The target was the multicomponent Na+:H+ antiporter subunit E from Actinomycetes.

Target sequence: MSVLTLPFRVAWFALWFTGQVVLSAGAVVKDVFTRGQAATPRVVRLPLTSEHDAHTTLLGMFITLTPGTLTLGVVEDAGPSGQAMLVHCMYDDDAETALASLRDMERRVLTAFSVRGGAR

Starting minibinder sequence: GIKFTMTLENGYGKLTLKFKNQIYELEDLDVEEKYEELGEKLFEKYLIEIDKVEKSGLSPFVKSHNIAFIFFKFVKEFEKLKKENQ

All structures and effects on binding described here were computed predictions, not measurements.

## Design 1

Mutating binder Gln22 to Val, Phe72 to His and Lys76 to Trp was a step back in predicted binding from the starting design. Position 22 lay in the binder's third strand, and the other two in its second helix. Neither design was placed reliably on the target, so contacts could not explain the decline. The starting design remained the template, the best design so far, on which the next mutations were made.

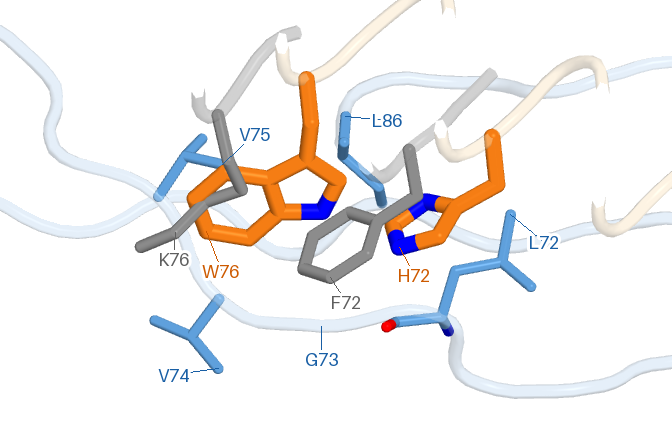
Binder Phe72 to His and Lys76 to Trp near target Leu72, Val75 and Leu86, with old side chains in gray, new ones in orange and target residues in blue. Throughout, dashed lines are the polar contacts of just the one model drawn; only those that persist from model to model count as bonds in the text.

## Design 2

When binder Phe72 to Tyr and Lys76 to Glu were introduced, the predicted verdict for binding was essentially no change. The second helix gained a hydroxyl group and had one charge reversed, but the binder still found no convincing position on the target. Neither mutation was kept.

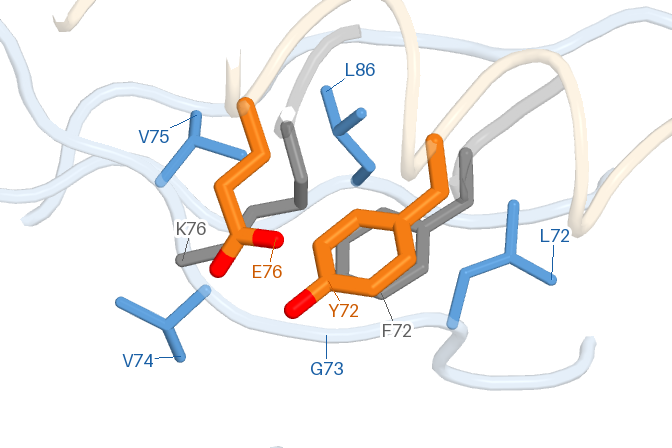
Binder Phe72 to Tyr and Lys76 to Glu, with target Leu72 through Val75 and Leu86.

## Design 3

Judged against the template, binder Phe61 to Gln with Phe71 to Arg made no real difference to predicted binding. Both replaced aromatic rings on the second helix with polar side chains. With the binding mode uncertain before and after, this said little about either ring's value, and the template stayed.

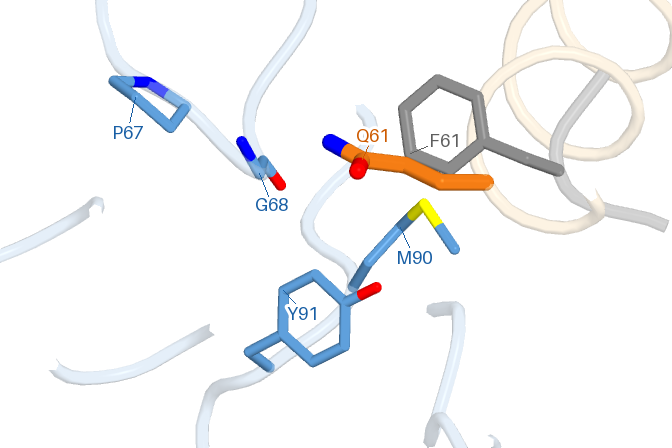
Binder Phe61 to Gln, with target Pro67, Gly68, Met90 and Tyr91.

## Design 4

The outcome of binder Glu27 to Asp, Asp28 to Asn and Phe61 to Tyr was a gain in predicted binding. A well-defined complex emerged. On the third strand, Asp27 rested against target Ala95, and Asn28 grazed target Arg45 and Leu99. On the second helix, Tyr61 packed against target Met90.

The mutations shortened one acidic side chain, neutralized another and added a hydroxyl to a ring. Aromatic rings pack well against methionine, which may have suited Tyr61, but no mutation was tested alone. All three entered the template.

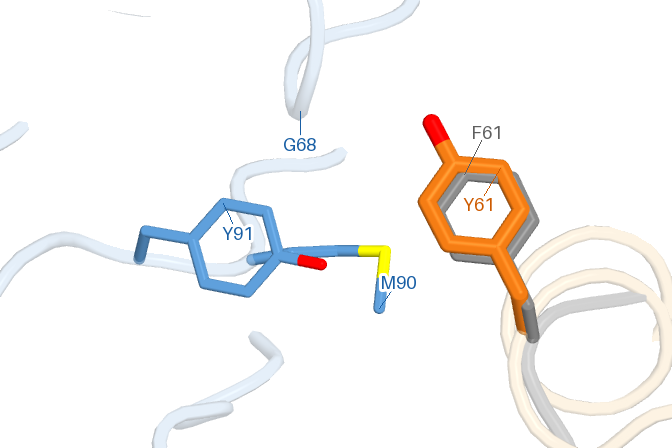
Binder Phe61 to Tyr, with target Gly68, Met90 and Tyr91.

## Design 5

With binder Leu29 changed to Ile, modelled engagement of the target persisted about unchanged. Either side chain at this third-strand position only brushed target Arg45, so moving the branch point probably had little to act on. Leu29 was retained.

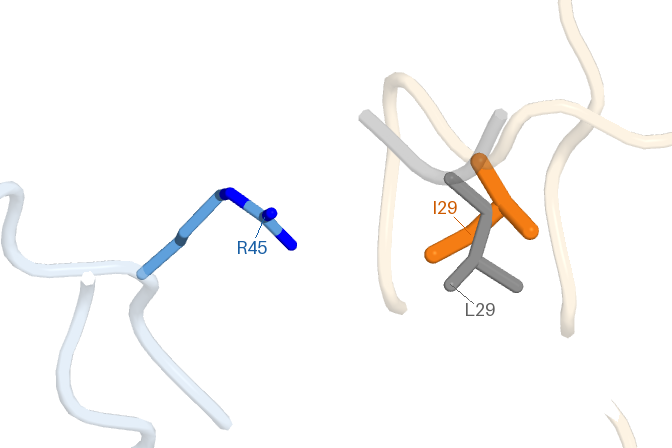
Binder Leu29 to Ile beside target Arg45, with the old binder laid onto the new pose.

## Design 6

With Ile23 to Met and Asn28 to Ser, the binder was predicted to hold the target about as firmly. In the third strand, Met23 lost the faint contact of Ile23 with target Pro41, while Ser28 still grazed target Arg45 but no longer reached Leu99. Elsewhere, binder Tyr61 picked up packing against target Tyr91. The lost contacts had been marginal, which may explain the level result. The template was unchanged.

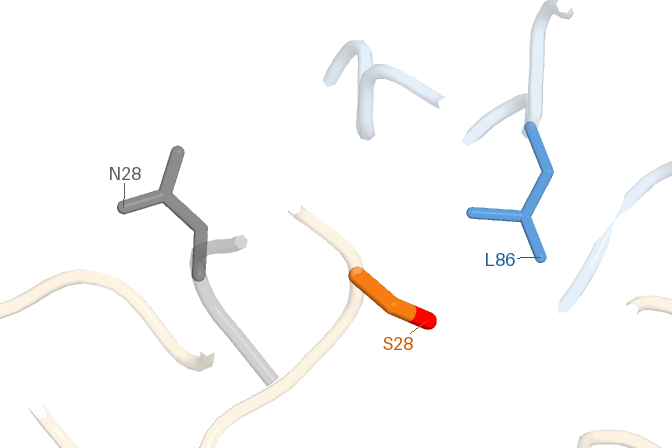
Binder Asn28 to Ser with target Leu86, the old binder superimposed on the new pose.

## Design 7

Binder Tyr61 to Val, Ala68 to Leu and Phe69 to Tyr together marked a large regression from the template in predicted binding. In the template, these helix residues had all met the target: Tyr61 at Met90, Ala68 at Leu72 and His88, and Phe69 at Leu72. The variant could no longer be placed with confidence. Leucine may have crowded a space that fitted alanine, or valine may have covered Met90 poorly, but the effects were not separable. All three were discarded.

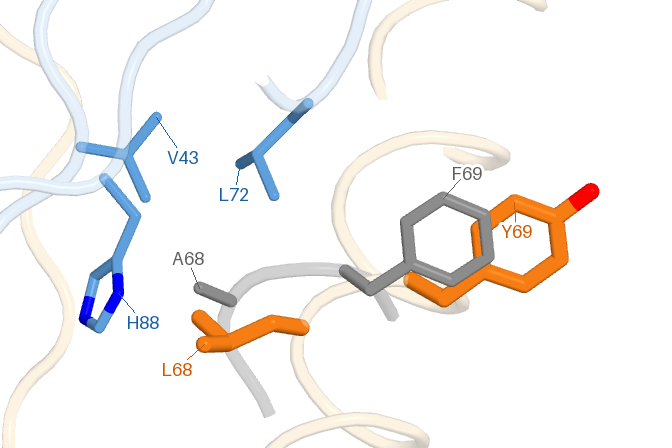
Binder Ala68 to Leu and Phe69 to Tyr, with target Val43, Leu72 and His88.

## Design 8

Once binder Asp27 to Tyr and Asn28 to Asp were introduced, computed binding came out about the same. Tyr27 lay against target Ala95 as the aspartate had, and Asp28 kept only a light touch on target Arg45. Neither a larger ring nor a negative charge near that arginine produced a new interaction, and the pair was not adopted.

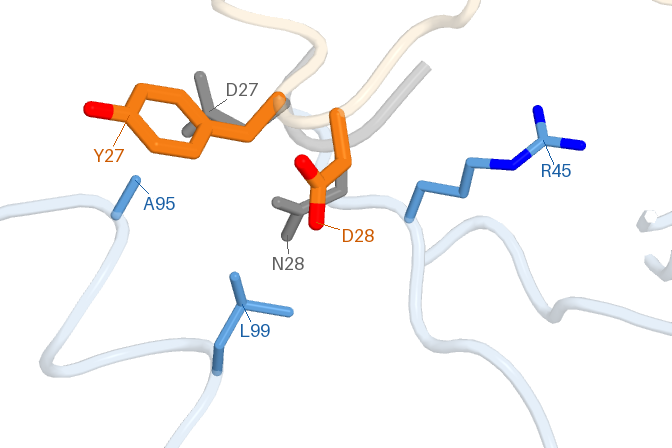
Binder Asp27 to Tyr and Asn28 to Asp, with target Arg45, Ala95 and Leu99.

## Design 9

Compared with the template, binder Asp30 to Pro with Phe72 to Tyr conferred greatly improved predicted binding. In the loop after the third strand, Asp30 had made no lasting target contact, whereas Pro30 packed against target Arg45. On the helix, Tyr72 kept the phenylalanine's contacts with target Leu72, Gly73 and Leu86 and added Val75.

Along the strand, binder Ile23 gained packing against target Thr40, and binder Glu25 against Thr40 and Arg42. In exchange, binder Ser64 lost its hydrogen bond to target His88, and binder Phe69 eased away from target Leu72.

Proline restricts the backbone and may have steadied the strand's end, while tyrosine reached further across a largely nonpolar patch. Tyr72 had brought no gain in design 2, though with a different partner mutation and template, so the credit could not be assigned. Both were carried forward.

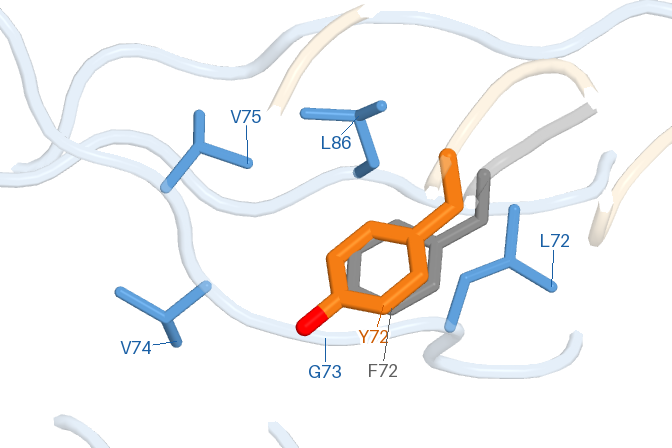
Binder Phe72 to Tyr, with target Leu72, Gly73, Val74, Val75 and Leu86.

## Design 10

The outcome of binder Ala68 to Gln was a large loss of predicted binding. The alanine's methyl group had sat against target Leu72 and His88, and with glutamine there, no dependable complex formed. As a lone mutation, this tied the loss to position 68, probably because the helix lay too close to the target to admit a long polar side chain. Ala68 stayed.

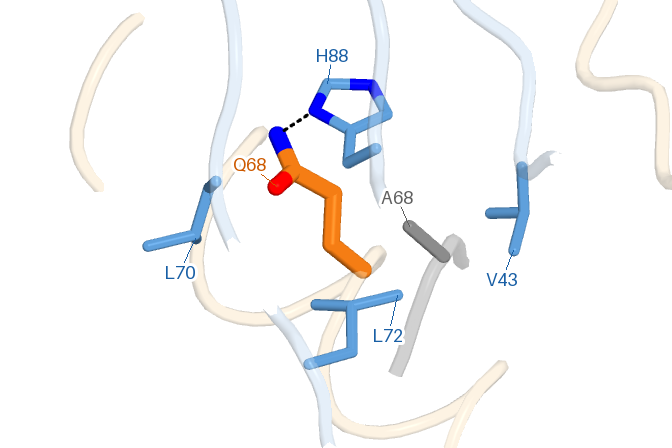
Binder Ala68 to Gln, with target Val43, Leu70, Leu72 and His88.

## Design 11

For the variant with binder Ala68 to Lys and Phe69 to Asn, predicted engagement of the target waned sharply. The binding mode became uncertain. Phe69 had only skimmed target Leu72, whereas Ala68 had nestled against Leu72 and His88. Given design 10, a long charged side chain at 68 was the likelier cause, although Asn69 may have contributed. The template was kept.

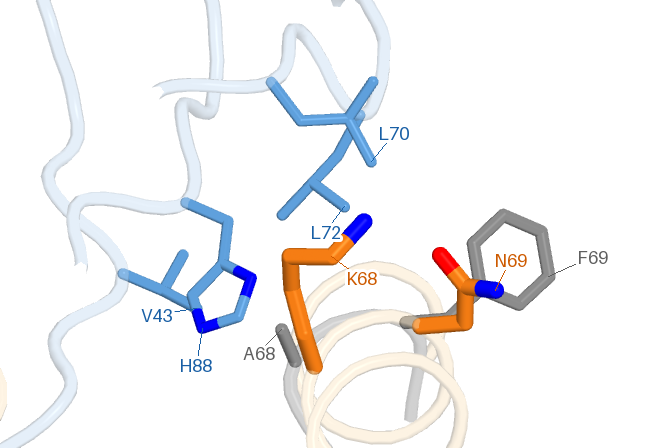
Binder Ala68 to Lys and Phe69 to Asn, laid onto the earlier design's pose, with target Val43, Leu70, Leu72 and His88.

## Design 12

With Tyr24 to Lys, Tyr72 to Pro and Glu79 to Gln, the binder was expected to hold the target far less firmly. Lys24 gave up the tyrosine's packing against target Pro41. Pro72 still met target Leu72 and Leu86 but not Gly73 or Val75. The binder shifted, and its Ile23 and Glu25 lost their packing against target Thr40, as did Glu25 against Arg42.

New contacts did not compensate. Gln79 packed against target Glu76 and hydrogen bonded to its backbone, binder Ser64 regained its bond to target His88, and binder Phe69 settled on target Leu70 and Leu72. Removing two aromatic rings and putting proline inside a helix were both plausible causes. Nothing was carried forward.

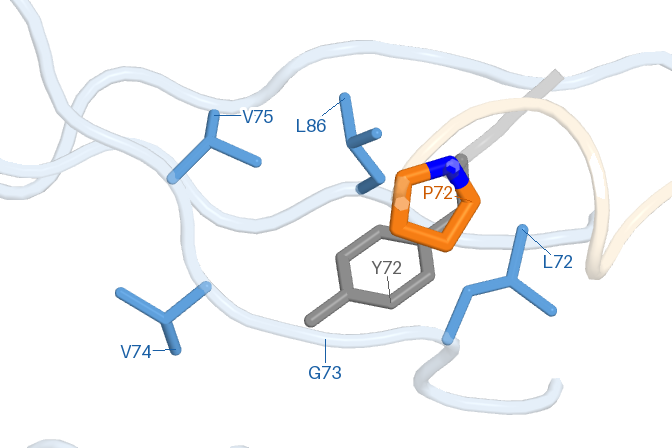
Binder Tyr72 to Pro, with target Leu72 through Val75 and Leu86.

## Design 13

Binder Ala68 to Val was a steep regression from the template in modelled binding. Where alanine had fitted against target Leu72 and His88, valine left the binder without a reliable placement. Valine is nonpolar and only modestly larger, so polarity alone could not explain the losses at this position. Lack of room fitted glutamine, lysine, leucine and valine alike. Alanine was retained.

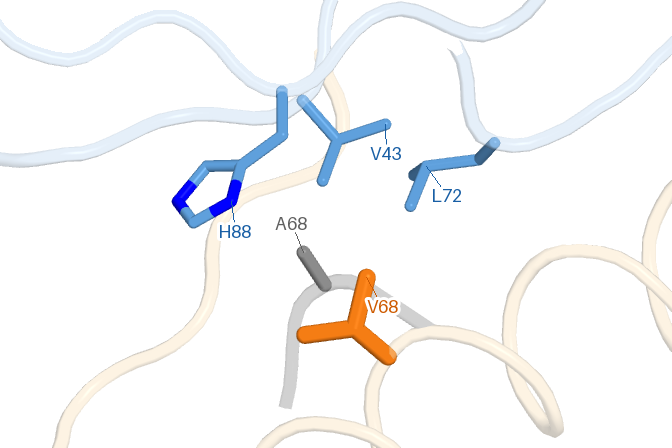
Binder Ala68 to Val, with target Val43, Leu72 and His88.

## Design 14

When binder Glu25 to Met, Asn28 to Ile and Val75 to Lys were introduced, the predicted verdict for binding was severe impairment. No well-defined complex remained. Glu25 had packed against target Thr40, formed a salt bridge with Arg42 and made backbone hydrogen bonds with Pro41 and Val43. Asn28 had hydrogen bonded to the backbone of target Arg45, and binder Val75 had rested on target Val75 and Leu86.

Methionine could not replace the salt bridge, isoleucine had no side-chain hydrogen bond to offer, and lysine brought charge to a nonpolar patch. Any of these might have been responsible, and all were dropped.

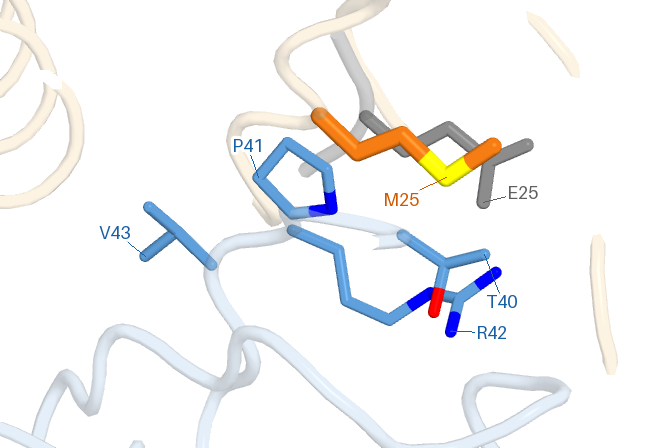
Binder Glu25 to Met, with target Thr40, Pro41, Arg42 and Val43.

## Design 15

Judged against the template, binder Asn28 to Ser, Tyr61 to Ile and Tyr72 to Arg conferred much diminished predicted binding. Ser28 lost the asparagine's hydrogen bond to the backbone of target Arg45, while Ile61 still packed against target Met90. Arg72 lay against target Leu72 and bonded to its backbone but left Gly73, Val75 and Leu86.

Binder Phe69 gained packing against target Leu70 and Leu72, yet the strand loosened: binder Ile23 and Glu25 came off target Thr40, and binder Asp27 lost its backbone bond with Arg45. Arginine probably suited the nonpolar patch poorly. Ser28 had been tolerated in design 6, but that was before Asn28 made its hydrogen bond, so it too could have mattered. The template stood.

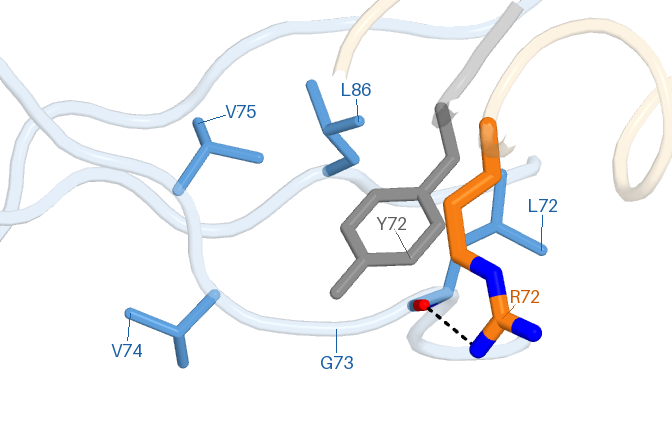
Binder Tyr72 to Arg, with target Leu72 through Val75 and Leu86.

## Design 16

The result of binder His65 to Arg, Ala68 to Leu and Phe71 to Lys was a heavy loss of computed binding. His65 had packed against target His88, Ala68 against Leu72 and His88, and Phe71 against Val43. With this helix face bulkier and more charged, the binder had no trustworthy position. Enlarging Ala68 may have been enough, so little could be concluded about the other two mutations. None was kept.

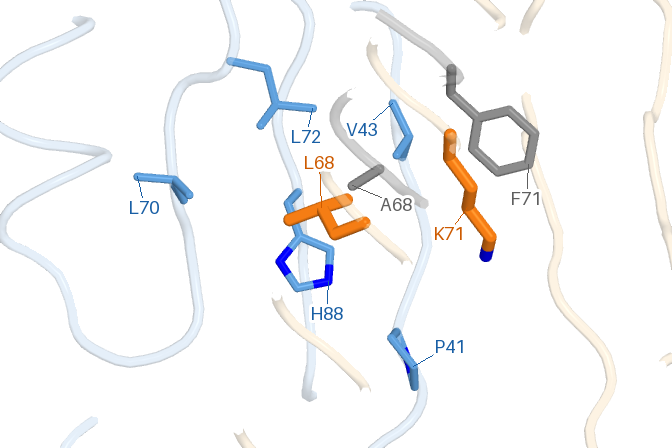
Binder Ala68 to Leu and Phe71 to Lys, with target Pro41, Val43, Leu70, Leu72 and His88.

## Design 17

With binder Leu26 changed to Pro, modelled engagement of the target fell steeply. Leu26 had packed against target Val43, which proline hardly reached. The binder moved, its Glu25 lost the backbone hydrogen bond with target Pro41, and both Ile23 and Glu25 left target Thr40. New hydrogen bonds from binder Tyr61 to the backbone of target Gly68 and from binder Ser64 to target His88 did not make up for this, nor did Ser64 packing against Met90. Proline lacks a backbone NH and fits strands poorly, so it probably distorted the pairing with the target. Leu26 stayed.

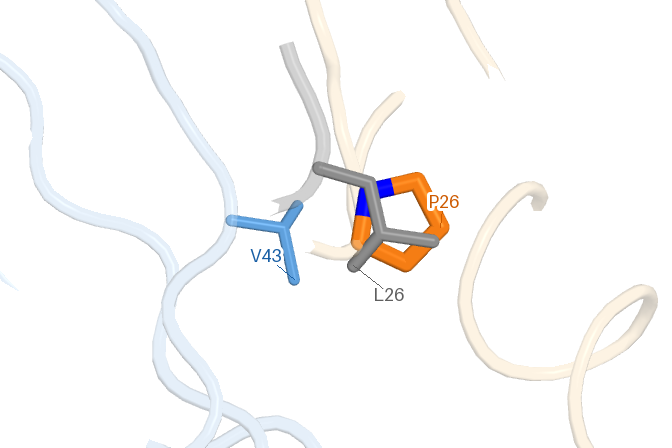
Binder Leu26 to Pro beside target Val43.

## Design 18

With Val62 to Glu, the binder was predicted to hold the target more firmly. Neither side chain at this second-helix position made a persistent target contact, and the only addition was elsewhere, where binder Asn28 packed against target Leu99. The contacts did not readily explain the gain. Glutamate favors helices more than valine does and may have helped indirectly. The mutation joined the template.

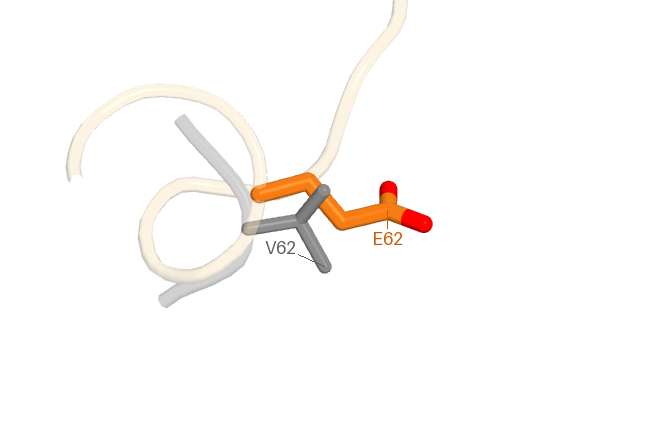
Binder Val62 to Glu, with no target residue close enough to be drawn.

## The final design and what the target favored

Design 18 was the best overall, with a confidently modelled interface and far better predicted binding than the start. It carried Glu27 to Asp, Asp28 to Asn, Asp30 to Pro, Phe61 to Tyr, Val62 to Glu and Phe72 to Tyr.

Final sequence: GIKFTMTLENGYGKLTLKFKNQIYELDNLPVEEKYEELGEKLFEKYLIEIDKVEKSGLSPYEKSHNIAFIFYKFVKEFEKLKKENQ

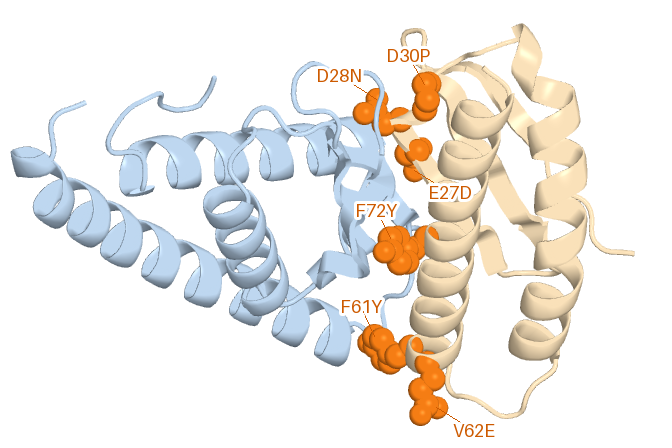
The whole final complex, with the target in pale blue, the binder in pale orange and side chains that differ from the start as orange spheres.

The predictions favored a binder strand paired, through the backbone of positions 25 and 27, with target Pro41, Val43 and Arg45. In the best design, acidic Glu25 and Asp27 formed salt bridges with target Arg42, while Ile23, Tyr24 and Leu26 supplied packing against target Thr40, Pro41 and Val43. A hydrogen-bonding Asn28 and a rigid Pro30 met target Arg45. Positions 23, 27, 28 and 29 tolerated substitutions on an earlier template, without benefit.

On the second helix, the clearest preference was for a side chain as small as alanine at 68, facing target Leu72 and His88. Around it, the favored design placed aromatic rings at 61, 71 and 72, against target Met90, Val43 and the Leu72, Val75 and Leu86 patch respectively, with nonpolar binder Val75 sharing that patch. Binder Lys83 paired with target Glu76, and glutamate was preferred to valine at binder position 62, outside the interface.

The predictions argued most directly against enlarging binder Ala68 or putting proline at 26. They also disfavored designs with proline or arginine at 72, lysine at 24, 71 or 75, or nonpolar replacements at 25 and 28, although these were tested only alongside other mutations.